Designing a minibinder for ribosomal protein bL9

The target is large ribosomal subunit protein bL9.

Target sequence: MIVILKRDVKGSGKAGDIVKVNDGYARNMLIPRGWAIEATKGNVHTLEKVKEKQAEEEAARKAAAESTAEKLRDLEVVIRTKAGEGGRLFGSITSRDIAEALKEQHDISVDKKKIQLPQPIKAMGSFEINVKLYPEVAARLNVKVTD

Starting binder sequence: GNLSPEERNQIELELLLLYLQAKQLFKRMKEIIEDATDDEEDAEETAKELAPIIRKLIKIFARMEELEAMLNQ

Backbone model:
């Protein structure tokens, strides 16, 4: 019997899967417990349209992230600031500052939360910063802090 | 109460579709939370991102509860 799983069933599949299972198992366990429904042509069509829409939305988000990652690959963001004694910055350079500079200098909008900066930059120099735009999609951004 | 087999199957399908929608929204919430920083200003921004998702989830769970009640009549 072909069924649509309503929940994860060990050895059979995950919620939303269309699987062939033993007829007795489906009729005596899965369906009566509400763990599966019969895979009618109409039910399968409706489910596949929802899955397809969800996959398209995920693909669009990933594609946008990949486009942004490509734009970042060879860029440099220049942040001009003043240093105090010993070359130490008066303030620090944060993910917000880097995101603002990206927008101002290159017209690229990146959510500051995507900029992986474990601690603010407190010195002049050149830094390579990781930007995680989507699961499995990241880019390295060059940041130059100078006077 | 007196649901036909076809009506029961449609309610069960809607419950599955709501579950899949909720699962996607929980995945989105997890991503927002994992991206959050320790910055206090970021906490307010994070809450603003989560609020519409939480409102959608409340509506989904209310509809699921309604559908489950229909199956148990």
């Amino acid at each position: 019997m072909i069924v649509i799983l309503k929940r994860d069933v060990k050895g059979s599949g995950k919620a939303g899967d269309i699987v062939k299972v033993n007829d007795g198992y489906a009729r005596n366990m899965l369906i009566p417990r509400g763990w599966a429904i019969e895979a009618t042509k109409g039910n399968v069509h409706t489910l596949e349209k929802v899955k397809e829409k969800q996959a398209e939305e995920e693909a669009a988000r990933k594609a946008a992230a990949e486009s942004t990652a490509e734009k970042l690959r060879d860029l440099e963001v220049v942040i001009r600031t003043k240093a105090g004694e010993g070359g130490r910055l008066f303030g620090s350079i944060t993910s917000r500052d880097i995101a603002e500079a990206l927008k101002e200098q290159h017209d690229i909008s990146v959510d500051k939360k995507k900029i992986q900066l474990p601690q603010p930059i407190k010195a002049m120099g050149s830094f390579e910063i990781n930007v995680k735009l989507y699961p499995e999609v990241a880019a390295r951004l060059n940041v130059k802090v100078t006077d | 109460g007196n649901l036909s087999p076809e009506e029961r199957n449609q309610i069960e399908l809607e419950l599955l579709l709501l579950y899949l929608q909720a699962k996607q929204l929980f995945k989105r919430m997890k991503e927002i939370i994992e991206d959050a920083t320790d910055d206090e200003e970021d906490a307010e921004e994070t809450a603003k991102e989560l609020a519409p998702i939480i409102r959608k989830l409340i509506k989904i769970f209310a509809r699921m509860e309604e559908l489950e009640a229909m199956l148990n009549q």

Every structure and change in binding described here is computed, not measured.

What does changing the binder's leucine 13 to aspartate do to predicted affinity? It reduces it sharply, so the starting design remains the baseline. Leu13, on the first helix, rests against the target's Ile37, Asn43 and Thr46, whereas the candidate has no reliable bound position. With its neighbours unchanged, a short, charged side chain probably leaves this partly nonpolar patch poorly covered.

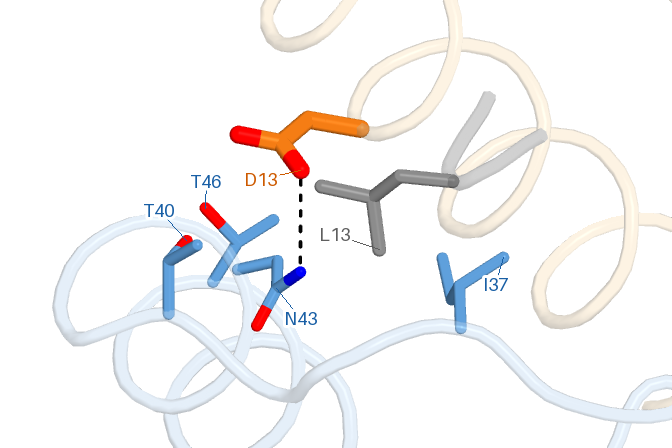
Leucine 13 (old side chain, gray) to aspartate (new, orange), beside target Ile37, Thr40, Asn43 and Thr46 (blue). Each close-up shows one of several predicted models, with close polar atoms joined by dashes; some don't hold up in repeat predictions, and the text doesn't count them.

Would leucine 17 to valine, glutamine 24 to glutamate and glutamate 68 to aspartate together mature affinity? No, predicted affinity erodes, and the baseline stays. Binder Val17 still touches target Val50 but no longer reaches Leu47. Binder Glu24 and Glu45 now sit near like charges, the target's Glu58 and Asp111 respectively, while position 68 has no steady partner either way. Lost packing and repulsion could both contribute.

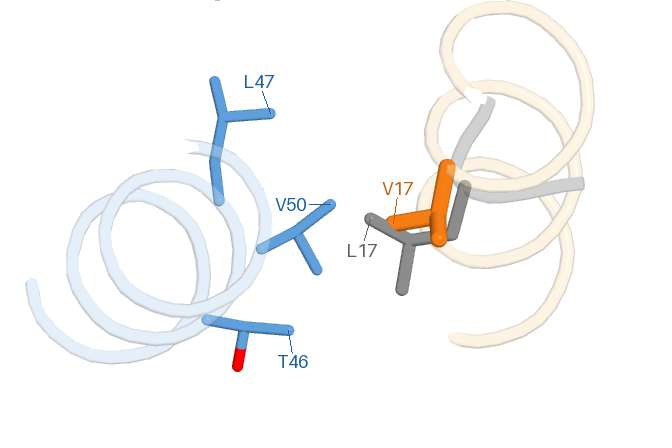
Leucine 17 to valine, with target Thr46, Leu47 and Val50.

Does leucine 20 to histidine give the target a stronger partner than the baseline? No, a much weaker one is predicted, and it is dropped. Binder Leu20 only grazes target Ala15, Gly16, Leu47 and Gln54, yet the candidate cannot be placed with confidence. A polar ring may suit these mostly nonpolar surroundings badly, though such light contacts hardly explain so large a loss.

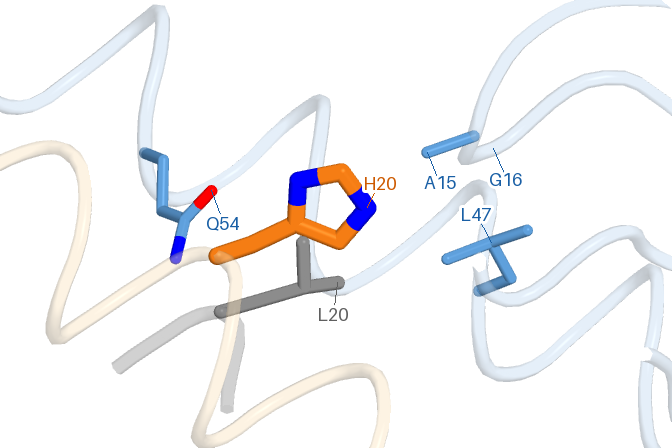
Leucine 20 to histidine, among target Ala15, Gly16, Leu47 and Gln54.

Is aspartate 42 to histidine neutral for binding? No, it is predicted to be detrimental and is not kept. On the binder's second helix, His42 touches target Lys112 as well as the original partner, Lys113, and binder Leu20 settles against target Gly16. However, binder Thr46 loses its hydrogen bond to Lys113. That loss, with the removal of negative charge beside lysines, plausibly outweighs the added packing.

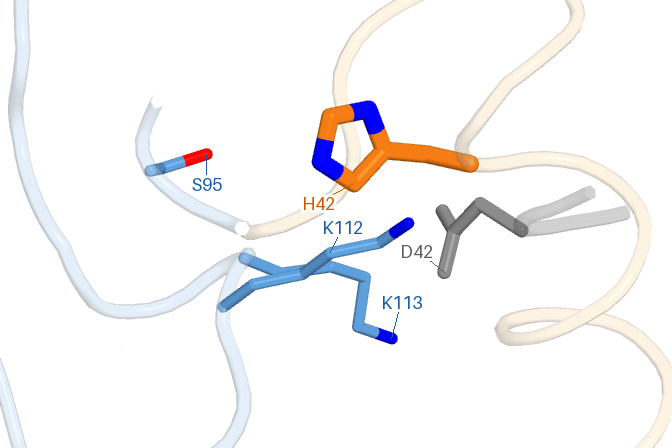
Aspartate 42 to histidine, near target Ser95, Lys112 and Lys113.

Does glutamate 12 to phenylalanine tend to improve or spoil binding? It is predicted to spoil it badly, so the binder keeps Glu12. The glutamate lies against target Lys6 and Ile37 and forms a salt bridge with the lysine. The ring instead meets target Gly34 and Ile37, while binder Leu15 takes up contact with Lys6. This nonpolar contact seems a poor exchange for the charge pair.

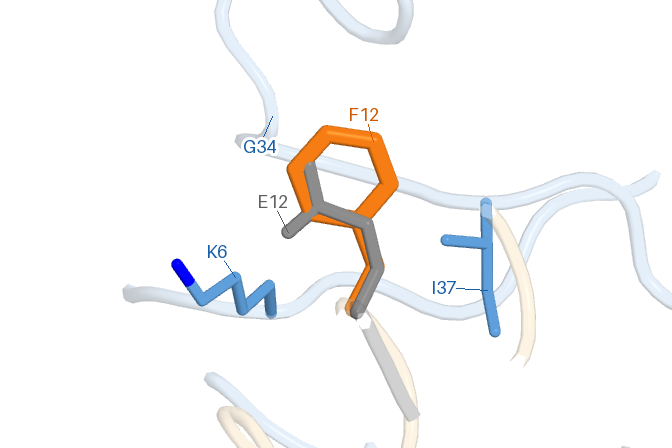
Glutamate 12 to phenylalanine, with target Lys6, Gly34 and Ile37.

What is the consequence of glutamine 10 to leucine? Predicted binding is greatly reduced, and the baseline stands. Binder Gln10 hydrogen-bonds to target Asn43, which leucine, lacking a polar group, merely brushes. Binder Tyr19 also loses contact with target Ala15, suggesting that the disturbance spreads along the helix.

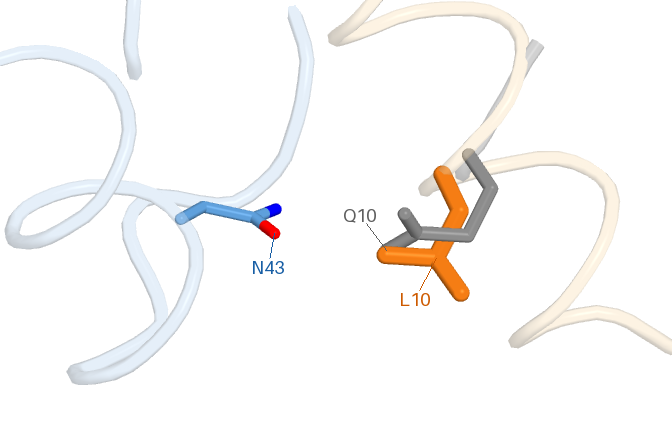
Glutamine 10 to leucine, beside target Asn43.

What does glutamine 10 to tyrosine do to affinity? It lowers predicted affinity, though less than leucine does, and is also discarded. Binder Tyr10 makes no lasting contact, but binder Asn9 picks up a hydrogen bond to target Asn43, and binder Leu20 rests on target Gly16. Keeping a polar partner for Asn43 may soften the loss.

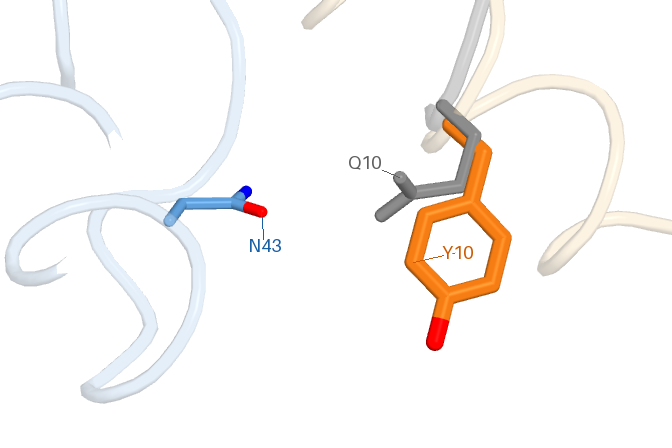
Glutamine 10 to tyrosine, beside target Asn43.

Would asparagine 9 to glutamine count as an affinity-maturing replacement? Yes, predicted affinity rises, and this candidate becomes the baseline. Binder Asn9 only skims target Ile37 and Asn43, while Gln9 packs against Ile37 and hydrogen-bonds to the backbone of target Glu38. The extra methylene probably gives the same amide a more useful reach.

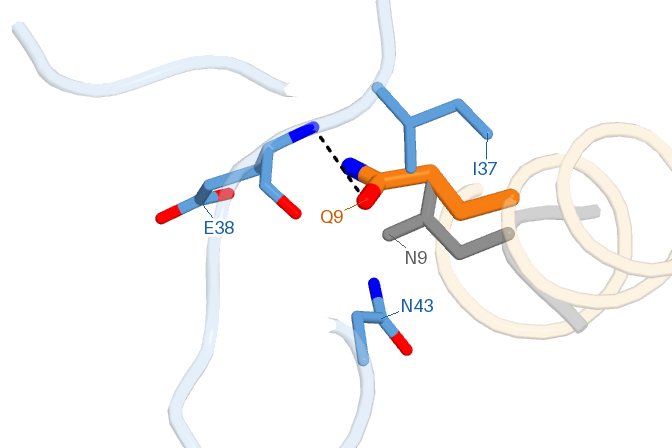
Asparagine 9 to glutamine, with target Ile37, Glu38 and Asn43.

Do glutamate 12 to lysine, tyrosine 19 to glutamine and aspartate 42 to glutamate make a stronger partner for the target? No, the prediction is a far weaker one, and the baseline holds. No dependable complex emerges. In the baseline, binder Glu12 and Asp42 form salt bridges with target Lys6 and Lys112 respectively, and binder Tyr19 leans on target Ala15. Reversing the charge opposite Lys6 is a plausible cause, but the replacements cannot be separated.

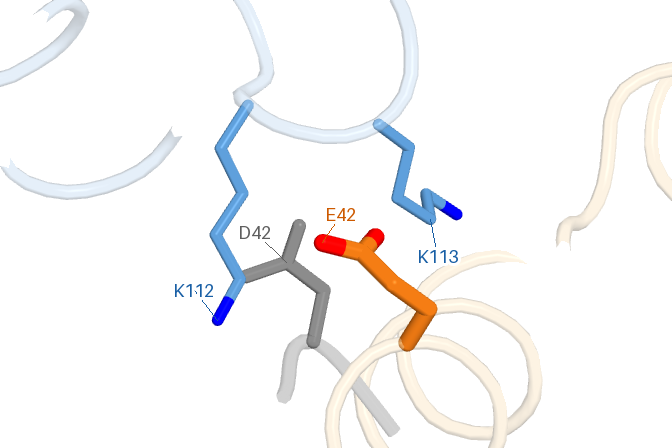
Aspartate 42 to glutamate, near target Lys112 and Lys113.

Is the combination of glutamine 9 to asparagine, glutamate 12 to threonine and aspartate 38 to alanine neutral? No, it is very detrimental to predicted binding and is set aside. The candidate has no trustworthy placement. It undoes the helpful lengthening at binder position 9 and removes the acid that pairs with target Lys6. Either seems likelier to matter than losing Asp38, a binder loop residue without steady contact, though none is tested alone here.

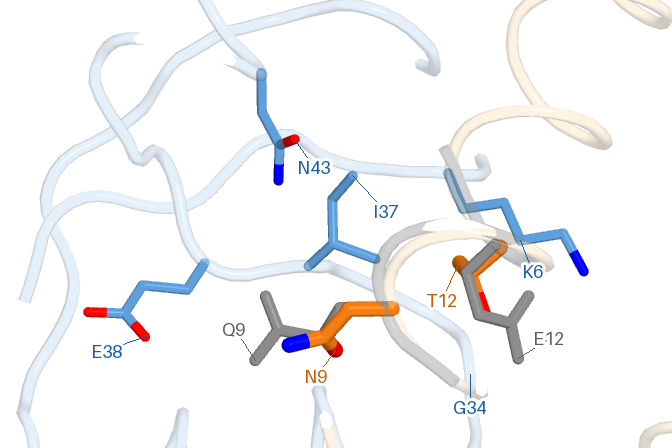
Glutamate 12 to threonine and glutamine 9 to asparagine, with target Lys6, Gly34, Ile37, Glu38 and Asn43.

Does leucine 13 to tyrosine improve or spoil binding? It is expected to spoil it severely, leaving the baseline unchanged. Leucine's fit against target Ile37, Asn43 and Thr46 gives way to an uncertain docking. The large, rigid ring may be too bulky for that spot.

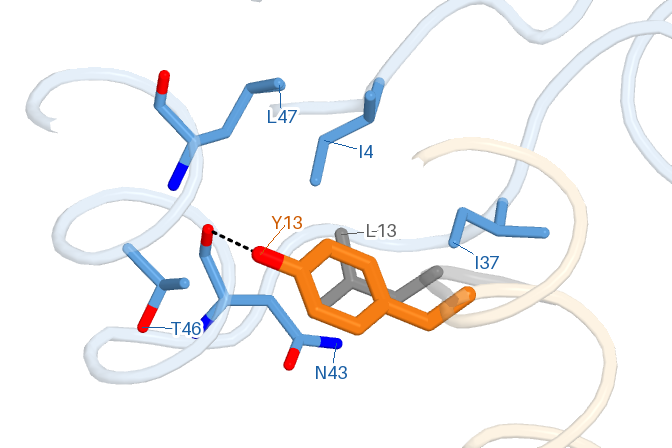
Leucine 13 to tyrosine, among target Ile4, Ile37, Asn43, Thr46 and Leu47.

What follows for binding from lysine 23 to arginine? Predicted binding is essentially unaltered, so the baseline keeps Lys23. The lysine has no consistent partner, and arginine only brushes target Ala15. Keeping the same charge at the edge of this interface apparently changes little.

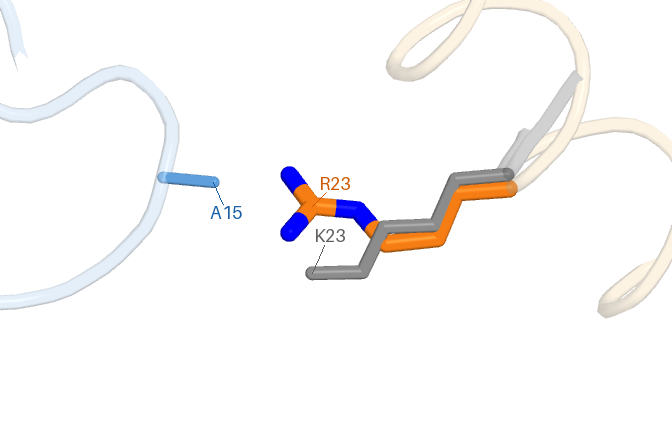
Lysine 23 to arginine, near target Ala15.

What do leucine 13 to aspartate, leucine 16 to isoleucine and tyrosine 19 to valine together do to affinity? They raise predicted affinity, and all three join Gln9 in the baseline. The binder shifts on the target. Its Leu16 lies against target Lys6 and Gly16 beforehand, but Ile16 covers Ile37, Asn43, Thr46 and Leu47, largely the patch vacated by binder Leu13. Binder Asp13 touches and hydrogen-bonds to target Thr46, and position 19 moves from target Ala15 to Lys6.

The polar contacts rearrange too. Binder Gln9 and Glu12 take over from Gln10 in hydrogen-bonding to target Asn43. Gln9 releases the backbone of target Glu38 and meets Gly42, while Glu12 stops packing against target Lys6. Aspartate 13, so damaging alone, is probably tolerated because Ile16 now supplies the nonpolar cover, but the gain belongs to the combination.

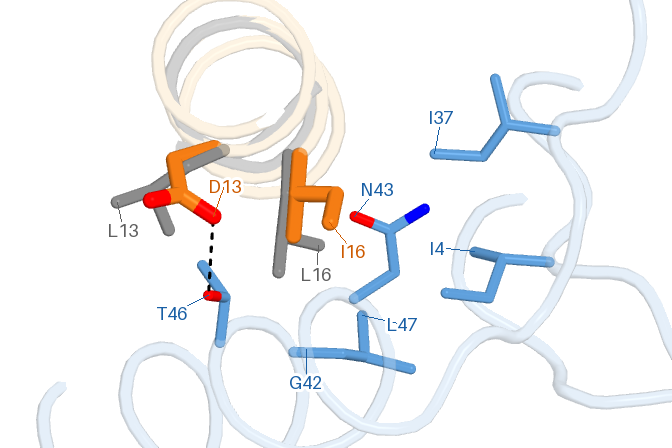
Leucine 16 to isoleucine and leucine 13 to aspartate, with the old binder overlaid on the new pose beside target Ile4, Ile37, Gly42, Asn43, Thr46 and Leu47.

Would glutamate 12 to leucine, lysine 23 to arginine and lysine 48 to alanine mature affinity? No, computed affinity falls steeply, and none is kept. The candidate finds no convincing bound arrangement. Leucine cannot reproduce the hydrogen bond from binder Glu12 to target Asn43. Binder Lys23 now bonds to the backbone of target Ala15, so arginine may no longer be harmless, while binder Lys48 has no regular contact. Their separate effects are unknown.

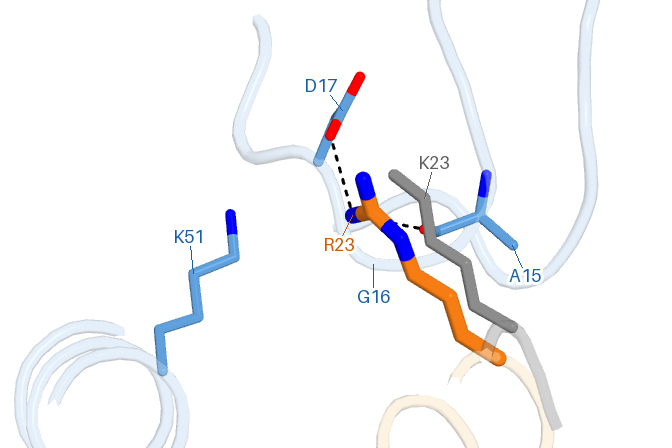
Lysine 23 to arginine, with target Ala15, Gly16, Asp17 and Lys51.

Does the target gain a stronger partner from valine 19 to glutamine, glutamate 31 to methionine and threonine 46 to aspartate? No, a far weaker one is predicted, and the baseline remains. The candidate's position is unresolved. In the baseline, binder Val19 packs against target Lys6, while binder Glu31 and Thr46 only graze target Pro135 and Lys113 respectively. Losing valine's compact packing may matter, but the contacts do not single out a cause.

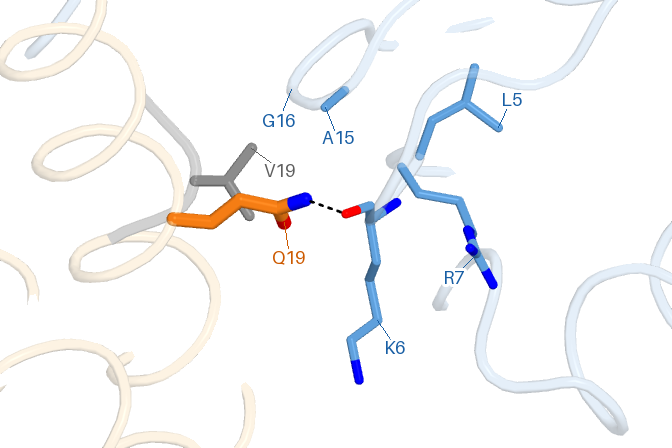
Valine 19 to glutamine, among target Leu5, Lys6, Arg7, Ala15 and Gly16.

Are isoleucine 16 to threonine, valine 19 to alanine and glutamate 31 to aspartate neutral together? No, they are strongly detrimental to modelled binding and are not adopted. No reliable fit is found. Threonine brings a smaller, polar side chain to the patch around target Ile37 and Leu47, and alanine offers target Lys6 less surface. Since binder Glu31 scarcely meets the target, lost nonpolar packing is the likelier explanation.

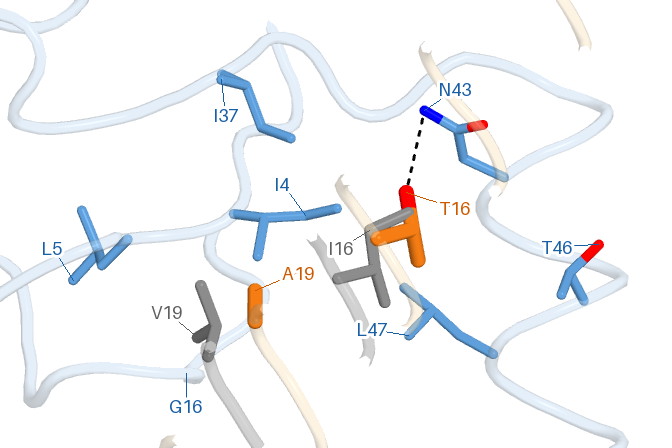
Isoleucine 16 to threonine and valine 19 to alanine, with target Ile4, Leu5, Gly16, Ile37, Asn43, Thr46 and Leu47.

The best design carries asparagine 9 to glutamine, leucine 13 to aspartate, leucine 16 to isoleucine and tyrosine 19 to valine. It is predicted to bind far better than the start, with a confidently modelled interface.

Final binder sequence: GNLSPEERQQIEDELILLVLQAKQLFKRMKEIIEDATDDEEDAEETAKELAPIIRKLIKIFARMEELEAMLNQ

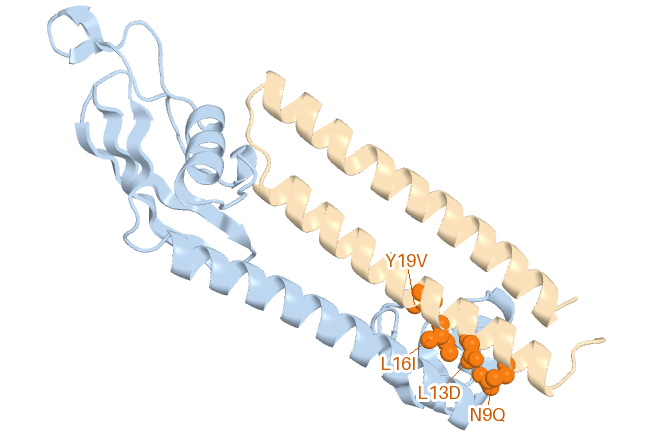
The whole final complex, with the target pale blue, the binder pale orange and side chains that differ from the start as orange spheres.

The predictions favor a binder whose first helix presents an aliphatic centre: Ile16 on target Ile37 and Leu47, Leu17 and Leu20 around target Val50, and Val19 against target Lys6. Polar side chains flank it, with Gln9 and Glu12 bonding to target Asn43, Asp13 to target Thr46, Lys23 to the backbone of target Ala15, and Gln24 to target Gln54. Farther out, complementary charge is favored. Binder Asp35 pairs with target Lys114, Asp42 and Glu49 with target Lys113, Glu68 with target Lys6, and Lys27 with target Glu58, although most of these pairs are not tested individually.

In the settings tried, the predictions disfavor aromatic rings at binder positions 10, 12, 13, 20 and 42, any loss of Glu12, and leaving target Asn43 without a hydrogen-bonding partner. Combinations that shorten the aliphatic centre or make it polar also fare poorly. Aspartate at position 13 is favored only alongside Ile16 and Val19, where a nonpolar side chain still covers the patch around target Ile37.